# Tuning a helical minibinder against a DUF2116 family Zn-ribbon protein

The surface covered on this target, a DUF2116 family Zn-ribbon domain-containing protein from Bacteroidota, spans helices, strands and a loop, mixing hydrophobic side chains with lysines and glutamates. The 67-residue minibinder lay across it with two helices. All structures and outcomes here were computed, and no affinity was measured.

Target: MEPKTCLHCSKELVGRADKKFCDNQCRNEYNNTQNGTSNNYIRKVNRIIKMNRNILAELTPKDKSIKVTQKELTKLGFSFEYFTNTYTTKAEKTYFFCYEYGYLDLGSNYFALVYNKSYFEEK

Starting binder: SILYEIREILFNILKSLIMMRRRLRREGRLEEAEIVYKMIEIQKEYFYVIVKMVFIADELEEKLENQ

Predicted starting complex, target first:
């Protein structure tokens, strides 16, 4: 049977069976490390979405849509896994947005890219 | 068809310029990145034109097949 150890420093624990930390200092340091890990993941996802937005911005005119292929998007580093929000039209077409720029699956590996002129307007 | 080949060539040029601008910005070479940005804007216009031609050509081929 392995001795029970502190989740932060790995020293042997003495006391109740449900004890997880040596003291409050170890508990606080462990929690701070976990919060830092979560913040790093959040920053990673935001960076991916920002890259997606920049790719769409490079390709998309502000006054009309353009049609591109899935391969063209992925060659620039686009990730379909992450976006900020969606919008579904009355015709049941669903646009995916990375901030002010969006994309719509047209089938046959084509996408329509659009710019939302109203994005920065007051809500 | 030749239009699809032209589209691919124009896109590859555009992609190369975009990648070059990304590299220049990472290296802090912002004046050079701005020059490449001007080239990108011109290249986008060529790409937009060929995209339109591809869809017009596809429409024509569809009508000819229905004869």
């Amino acid at each position: 049977m392995e001795p029970k150890t502190c989740l932060h420093c790995s020293k042997e624990l003495v006391g109740r069976a449900d004890k997880k930390f040596c003291d409050n200092q170890c508990r606080n340091e462990y929690n701070n490390t976990q919060n830092g890990t979560s913040n790093n993941y959040i920053r990673k996802v935001n960076r991916i979405i920002k890259m997606n937005r920049n790719i769409l911005a490079e390709l998309t005119p502000k006054d009309k849509s353009i049609k591109v292929t899935q391969k063209e998007l992925t060659k620039l580093g686009f990730s379909f896994e992450y976006f900020t929000n969606t919008y579904t039209t009355k015709a049941e077409k669903t646009y995916f947005f990375c901030y002010e720029y969006g994309y719509l699956d047209l089938g046959s590996n084509y996408f329509a890219l659009v710019y939302n002129k109203s994005y920065f307007e007051e809500k | 068809s030749i239009l699809y080949e032209i589209r691919e060539i124009l896109f590859n040029i555009l992609k190369s310029l975009i990648m070059m601008r990304r590299r220049l910005r990472r290296e802090g070479r912002l004046e050079e990145a701005e020059i490449v940005y001007k080239m990108i804007e011109i290249q986008k216009e060529y790409f937009y034109v060929i995209v339109k031609m591809v869809f017009i050509a596809d429409e024509l081929e569809e009508k000819l097949e229905n004869q």

Each mutant was built on and compared with the best binder so far, the working design.

## 1. F11A

F11A presumably made the binder inferior to the starting design. On binder helix 1, F11 had rested against target E72, K75 and L76, and the mutant had no reliable pose. Alanine probably left too little bulk to cover the leucine and the aliphatic stems of its charged neighbours.

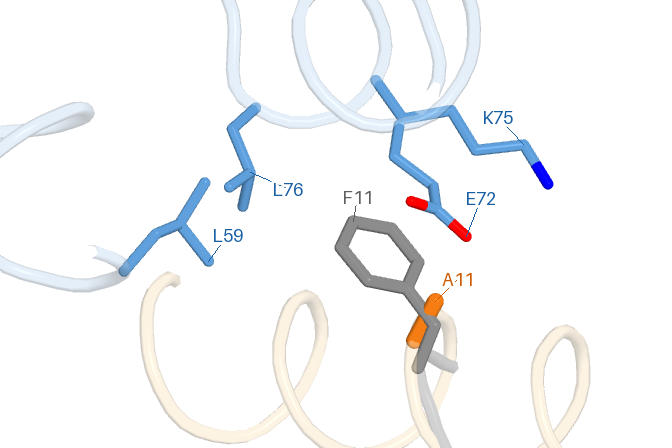
F11A overlaid on the earlier pose near E72, K75 and L76, with the old side chain gray, the new one orange and target residues blue. Only one of the repeated predictions is pictured each time, with dashes for its possible hydrogen bonds; a bond that most other predictions lack is treated as absent in the text.

## 2. F11L/I40F

Modelled with the target, F11L/I40F was seemingly a weaker binder. It could not be placed with confidence. Leucine kept position 11 hydrophobic but lacked the broad ring, while I40, on binder helix 2, had made no consistent target contact. Either change could have been responsible.

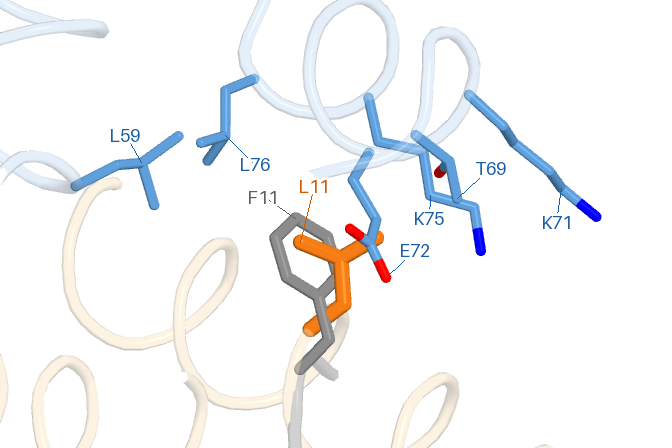
F11L overlaid on the earlier pose, with target E72, K75 and L76.

## 3. Y48I

With Y48I, recognition of the target was expected to deteriorate. Y48, on helix 2, had hydrogen-bonded to the target's L59 backbone and leaned against P61 and I66. Isoleucine has neither the hydroxyl nor the reach, which may explain why the pose became uncertain.

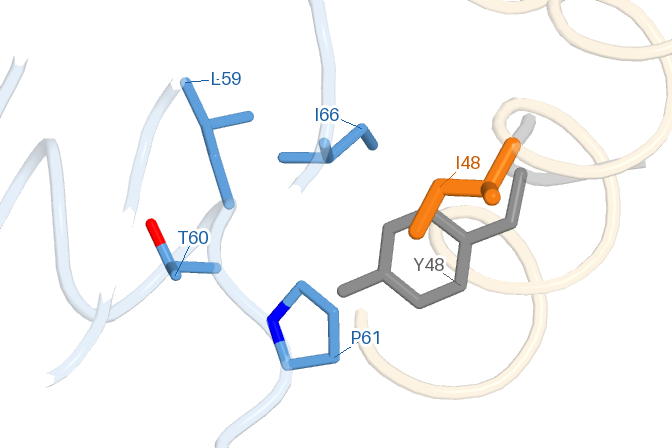
Y48I overlaid on the earlier pose beside target L59, P61 and I66.

## 4. M19F/F55D

In silico, the affinity of M19F/F55D improved greatly, and it became the working design. On helix 1, F19 touched target L76 as methionine had. On helix 2, F55 had lain against target K67 and Y110, whereas D55 formed a salt bridge with K67. Binder Y48 also gained contact with target L59. Charge pairing was a plausible benefit, though this mutant could not separate the two changes.

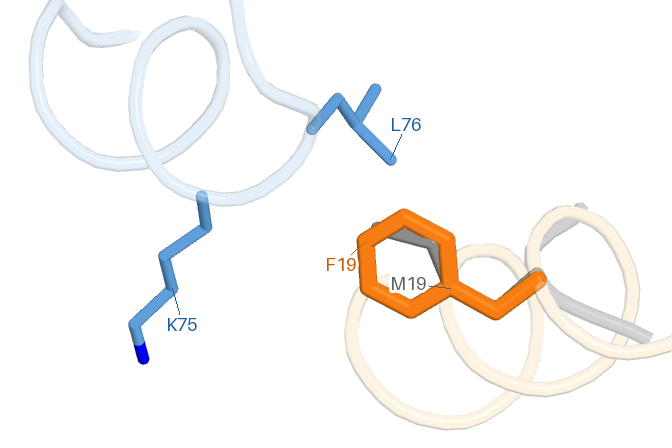
M19F next to target K75 and L76.

## 5. D55M

For D55M, predicted binding was lower. Methionine still touched target K67 but could not form the salt bridge, and binder R22 lost contact with target M51. That suggested the lysine was better met by a negative charge than by a greasy side chain.

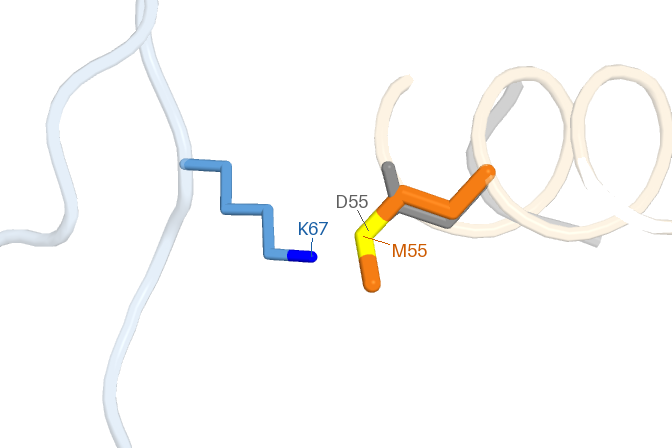
D55M beside target K67.

## 6. V51I

For the binder carrying V51I, modelled association was strongly disfavored. V51, on helix 2, had sat against target I66, and the mutant yielded no dependable pose. Isoleucine adds only one carbon, so the fit here was probably tight.

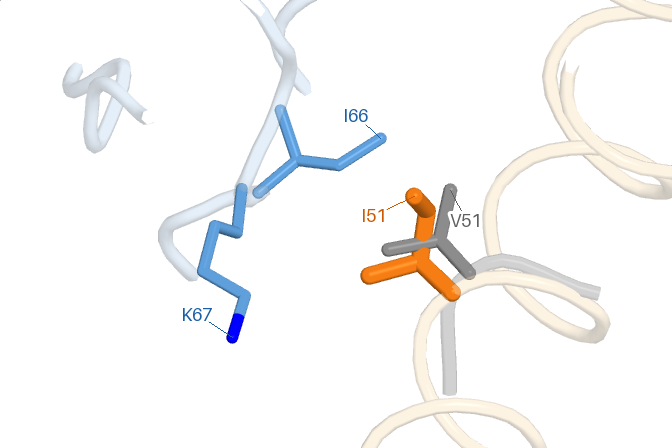
V51I overlaid on the earlier pose near target I66 and K67.

## 7. F11R/I18F

F11R/I18F presumably left the binder far inferior to the working design. No convincing pose emerged. Arginine replaced the ring with a positive charge near target K75, while phenylalanine enlarged helix 1 residue I18, which had touched target E58 and L76. Either could have spoiled the packing around L76.

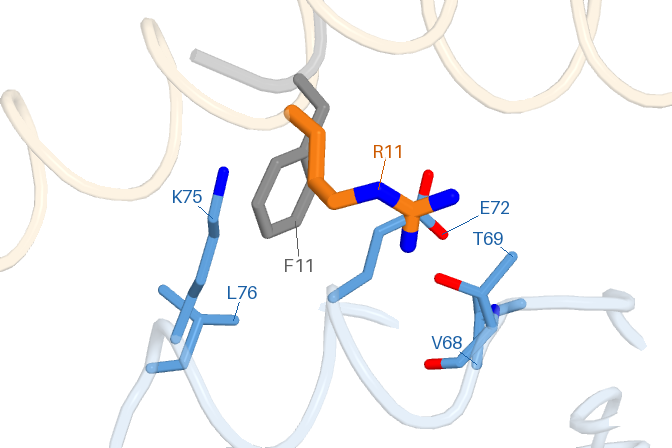
F11R overlaid on the earlier pose among target E72, K75 and L76.

## 8. N12Q/D55Y

In the modelled complex, N12Q/D55Y looked a much weaker binder. N12, on helix 1, had lacked a stable contact, and Q12 only grazed target K75. Y55 merely brushed target K67, giving up the salt bridge. That loss fitted the D55M result, although N12Q may have contributed.

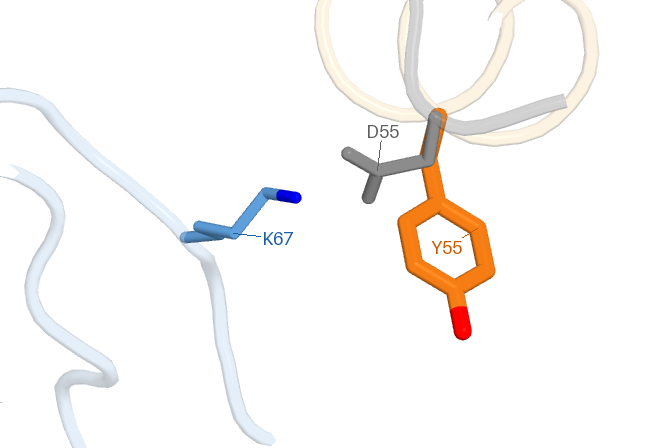
D55Y beside target K67.

## 9. F47Y

F47Y was expected to improve recognition, and it was carried forward. F47, on helix 2, had contacted target I66. Tyrosine kept that contact and also reached target E72, forming a hydrogen bond. The added hydroxyl apparently suited this border between hydrophobic and acidic surface. A close approach between binder K52 and target K64, both positive, also disappeared.

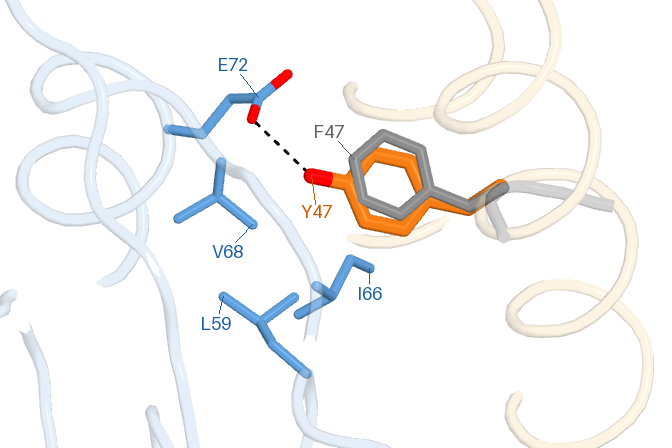
F47Y with target L59, I66, V68 and E72.

## 10. R22Q

The computed affinity of R22Q was on par with the working design, which stayed unchanged. R22, on helix 1, had touched target M51 and hydrogen-bonded to the L76 backbone. Glutamine did neither, and binder I18 lost contact with L76. Meanwhile, binder E8 gained a salt bridge and N12 a hydrogen bond to target K75, and binder E41 approached the like-charged target E58. Gains and losses may have cancelled.

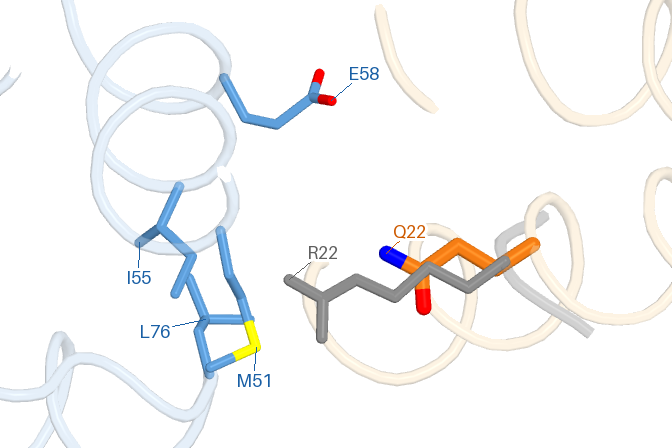
R22Q near target M51, E58 and L76.

## 11. E8W/F11N

For E8W/F11N, predicted binding was far lower. E8, on helix 1, had only skimmed target K75, while F11 had covered E72, K75 and L76. With bulky tryptophan at one position and small, polar asparagine at the other, the pose was unresolved. Losing the phenylalanine was the likelier cause, given F11A.

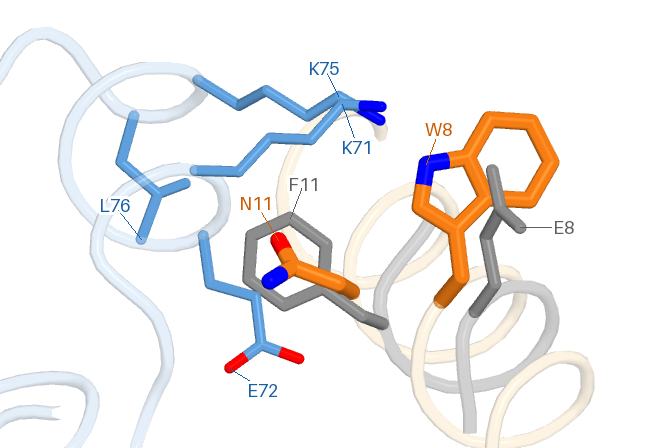
F11N and E8W overlaid on the earlier pose by target E72, K75 and L76.

## 12. I40V/V54T

With I40V/V54T, modelled association was favored, making this the working design. Neither helix 2 position held a consistent target contact before or after. However, binder D58 gained a salt bridge to target K67. A small shift in the helix could have allowed that, but neither change could be credited alone.

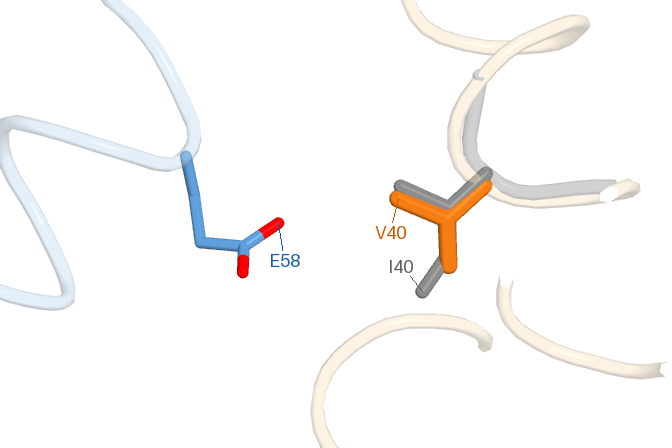
I40V with target E58.

## 13. E5K/Q43L

As a binder, E5K/Q43L was presumably inferior to the working design. Position 5, on helix 1, and position 43, on helix 2, had no lasting target contact in either form. The salt bridge from binder D58 to target K67 disappeared, so the effect may have been indirect.

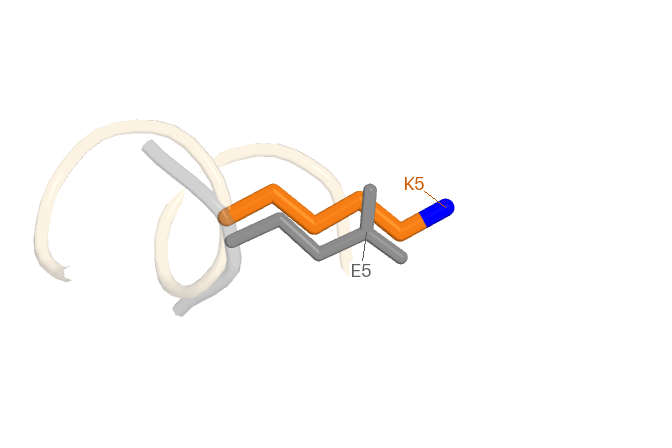
E5K, with no target residue close enough to draw.

## 14. L30K

Modelled with the target, L30K seemed no different as a binder and was not kept. Neither leucine nor lysine at this helix 2 position engaged the target, which probably explained the tolerance for a new charge.

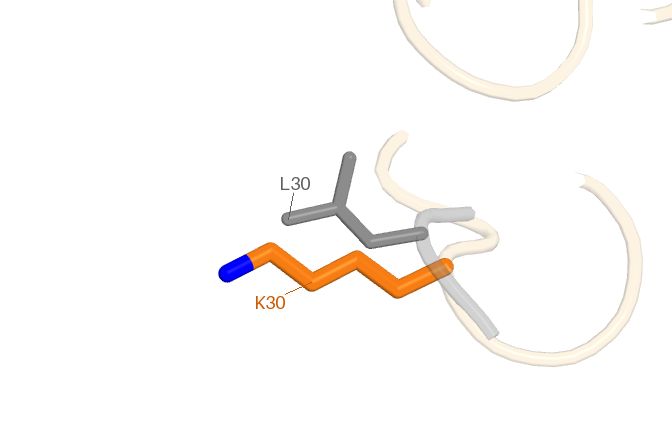
L30K, with no target residue within drawing range.

## 15. A57V

With A57V, recognition was expected to continue essentially unaltered, so the working design stood. This helix 2 position made no regular target contact as alanine or valine. Binder K52 again approached target K64, with no evident penalty.

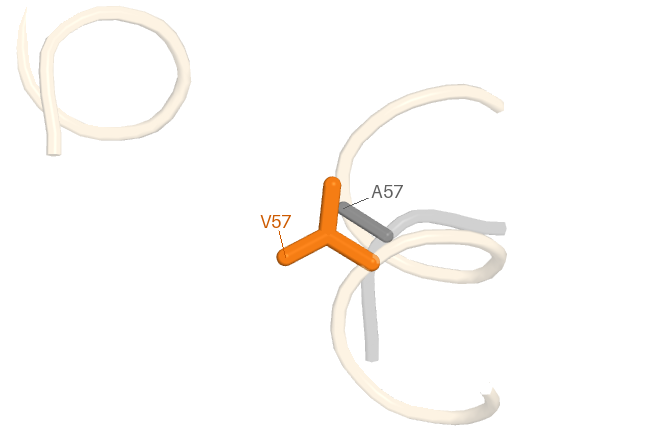
A57V, with no target residue nearby to show.

## 16. R7N

In silico, the affinity of R7N declined sharply. R7, on helix 1, had hydrogen-bonded to the target's K67 backbone and formed a salt bridge with E72. The mutant had no trustworthy pose, probably because short, neutral asparagine could not link that strand and helix.

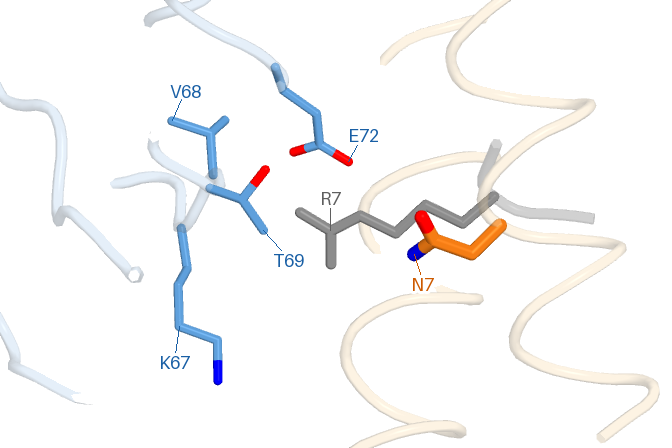
R7N overlaid on the earlier pose near target K67 and E72.

## 17. Y37H

For Y37H, predicted binding was higher, and the change was kept. Neither residue at this helix 2 position held a contact with the target. Further along the helix, K44 gained a salt bridge to target E58, while binder E41 came close to that same negative charge. The new bridge may have outweighed the repulsion, but the contacts did not show how histidine brought it about.

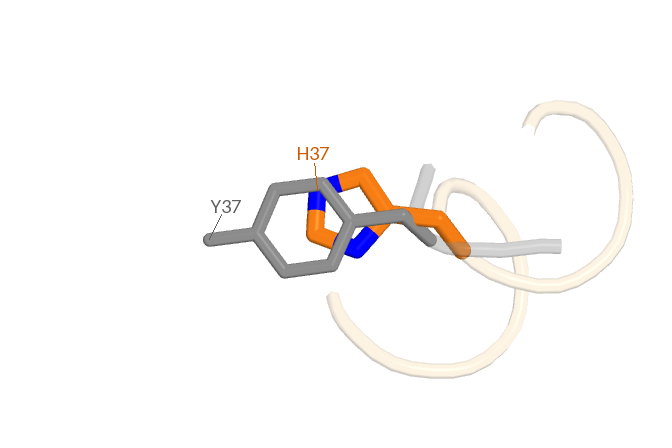
Y37H, with no target residue near enough to draw.

## 18. F11N

For the binder carrying F11N, modelled association was strongly disfavored. The ring that had covered target E72, K75 and L76 was gone, and no credible pose remained. Even without E8W, asparagine was poorly tolerated, again suggesting a need for a broad hydrophobic surface.

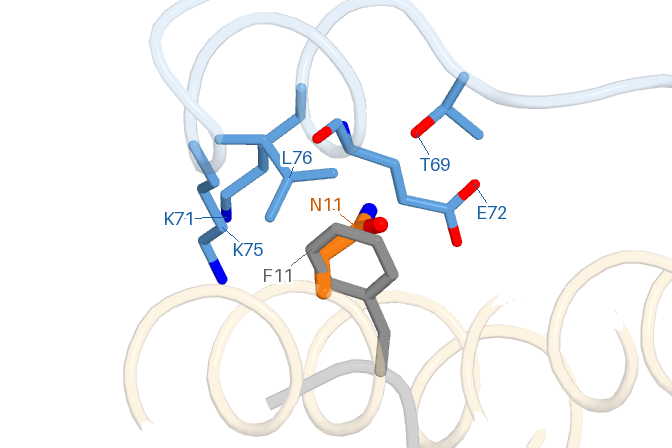
F11N overlaid on the earlier pose beside target E72, K75 and L76.

## What this target wants from a binder

The best design was mutant 17, carrying M19F/Y37H/I40V/F47Y/V54T/F55D. It had a confidently modelled interface and was predicted to bind far better than the start.

Final binder: SILYEIREILFNILKSLIFMRRRLRREGRLEEAEIVHKMVEIQKEYYYVIVKMTDIADELEEKLENQ

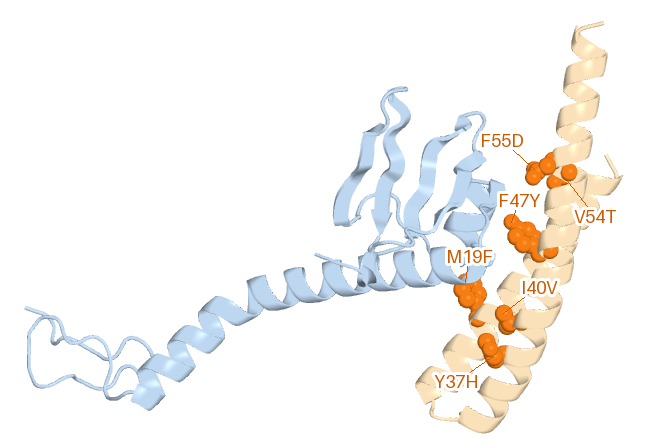
The final complex, with the target pale blue, the binder pale orange and side chains that differ from the start as orange spheres.

On binder helix 1, the predictions favored a long, positive R7 reaching target E72 and the K67 backbone, and an aromatic F11 over E72, K75 and L76. Binder K15, I18 and F19 also surrounded L76, though none was tested alone.

On helix 2, they favored Y47 hydrogen-bonding to target E72, Y48 reaching the L59 backbone, P61 and I66, and a compact V51 against I66. Opposite charges completed the interface, with binder D55 and D58 meeting target K67, and binder R21 and K44 meeting target E58.

The predictions argued against shortening R7, giving up the rings at 11 or 48, enlarging V51, or replacing D55 with an uncharged, hydrophobic residue. Binder positions 22, 30 and 57 tolerated the changes tried, but other changes away from direct contact shifted predicted binding in both directions, so such positions could not be assumed neutral.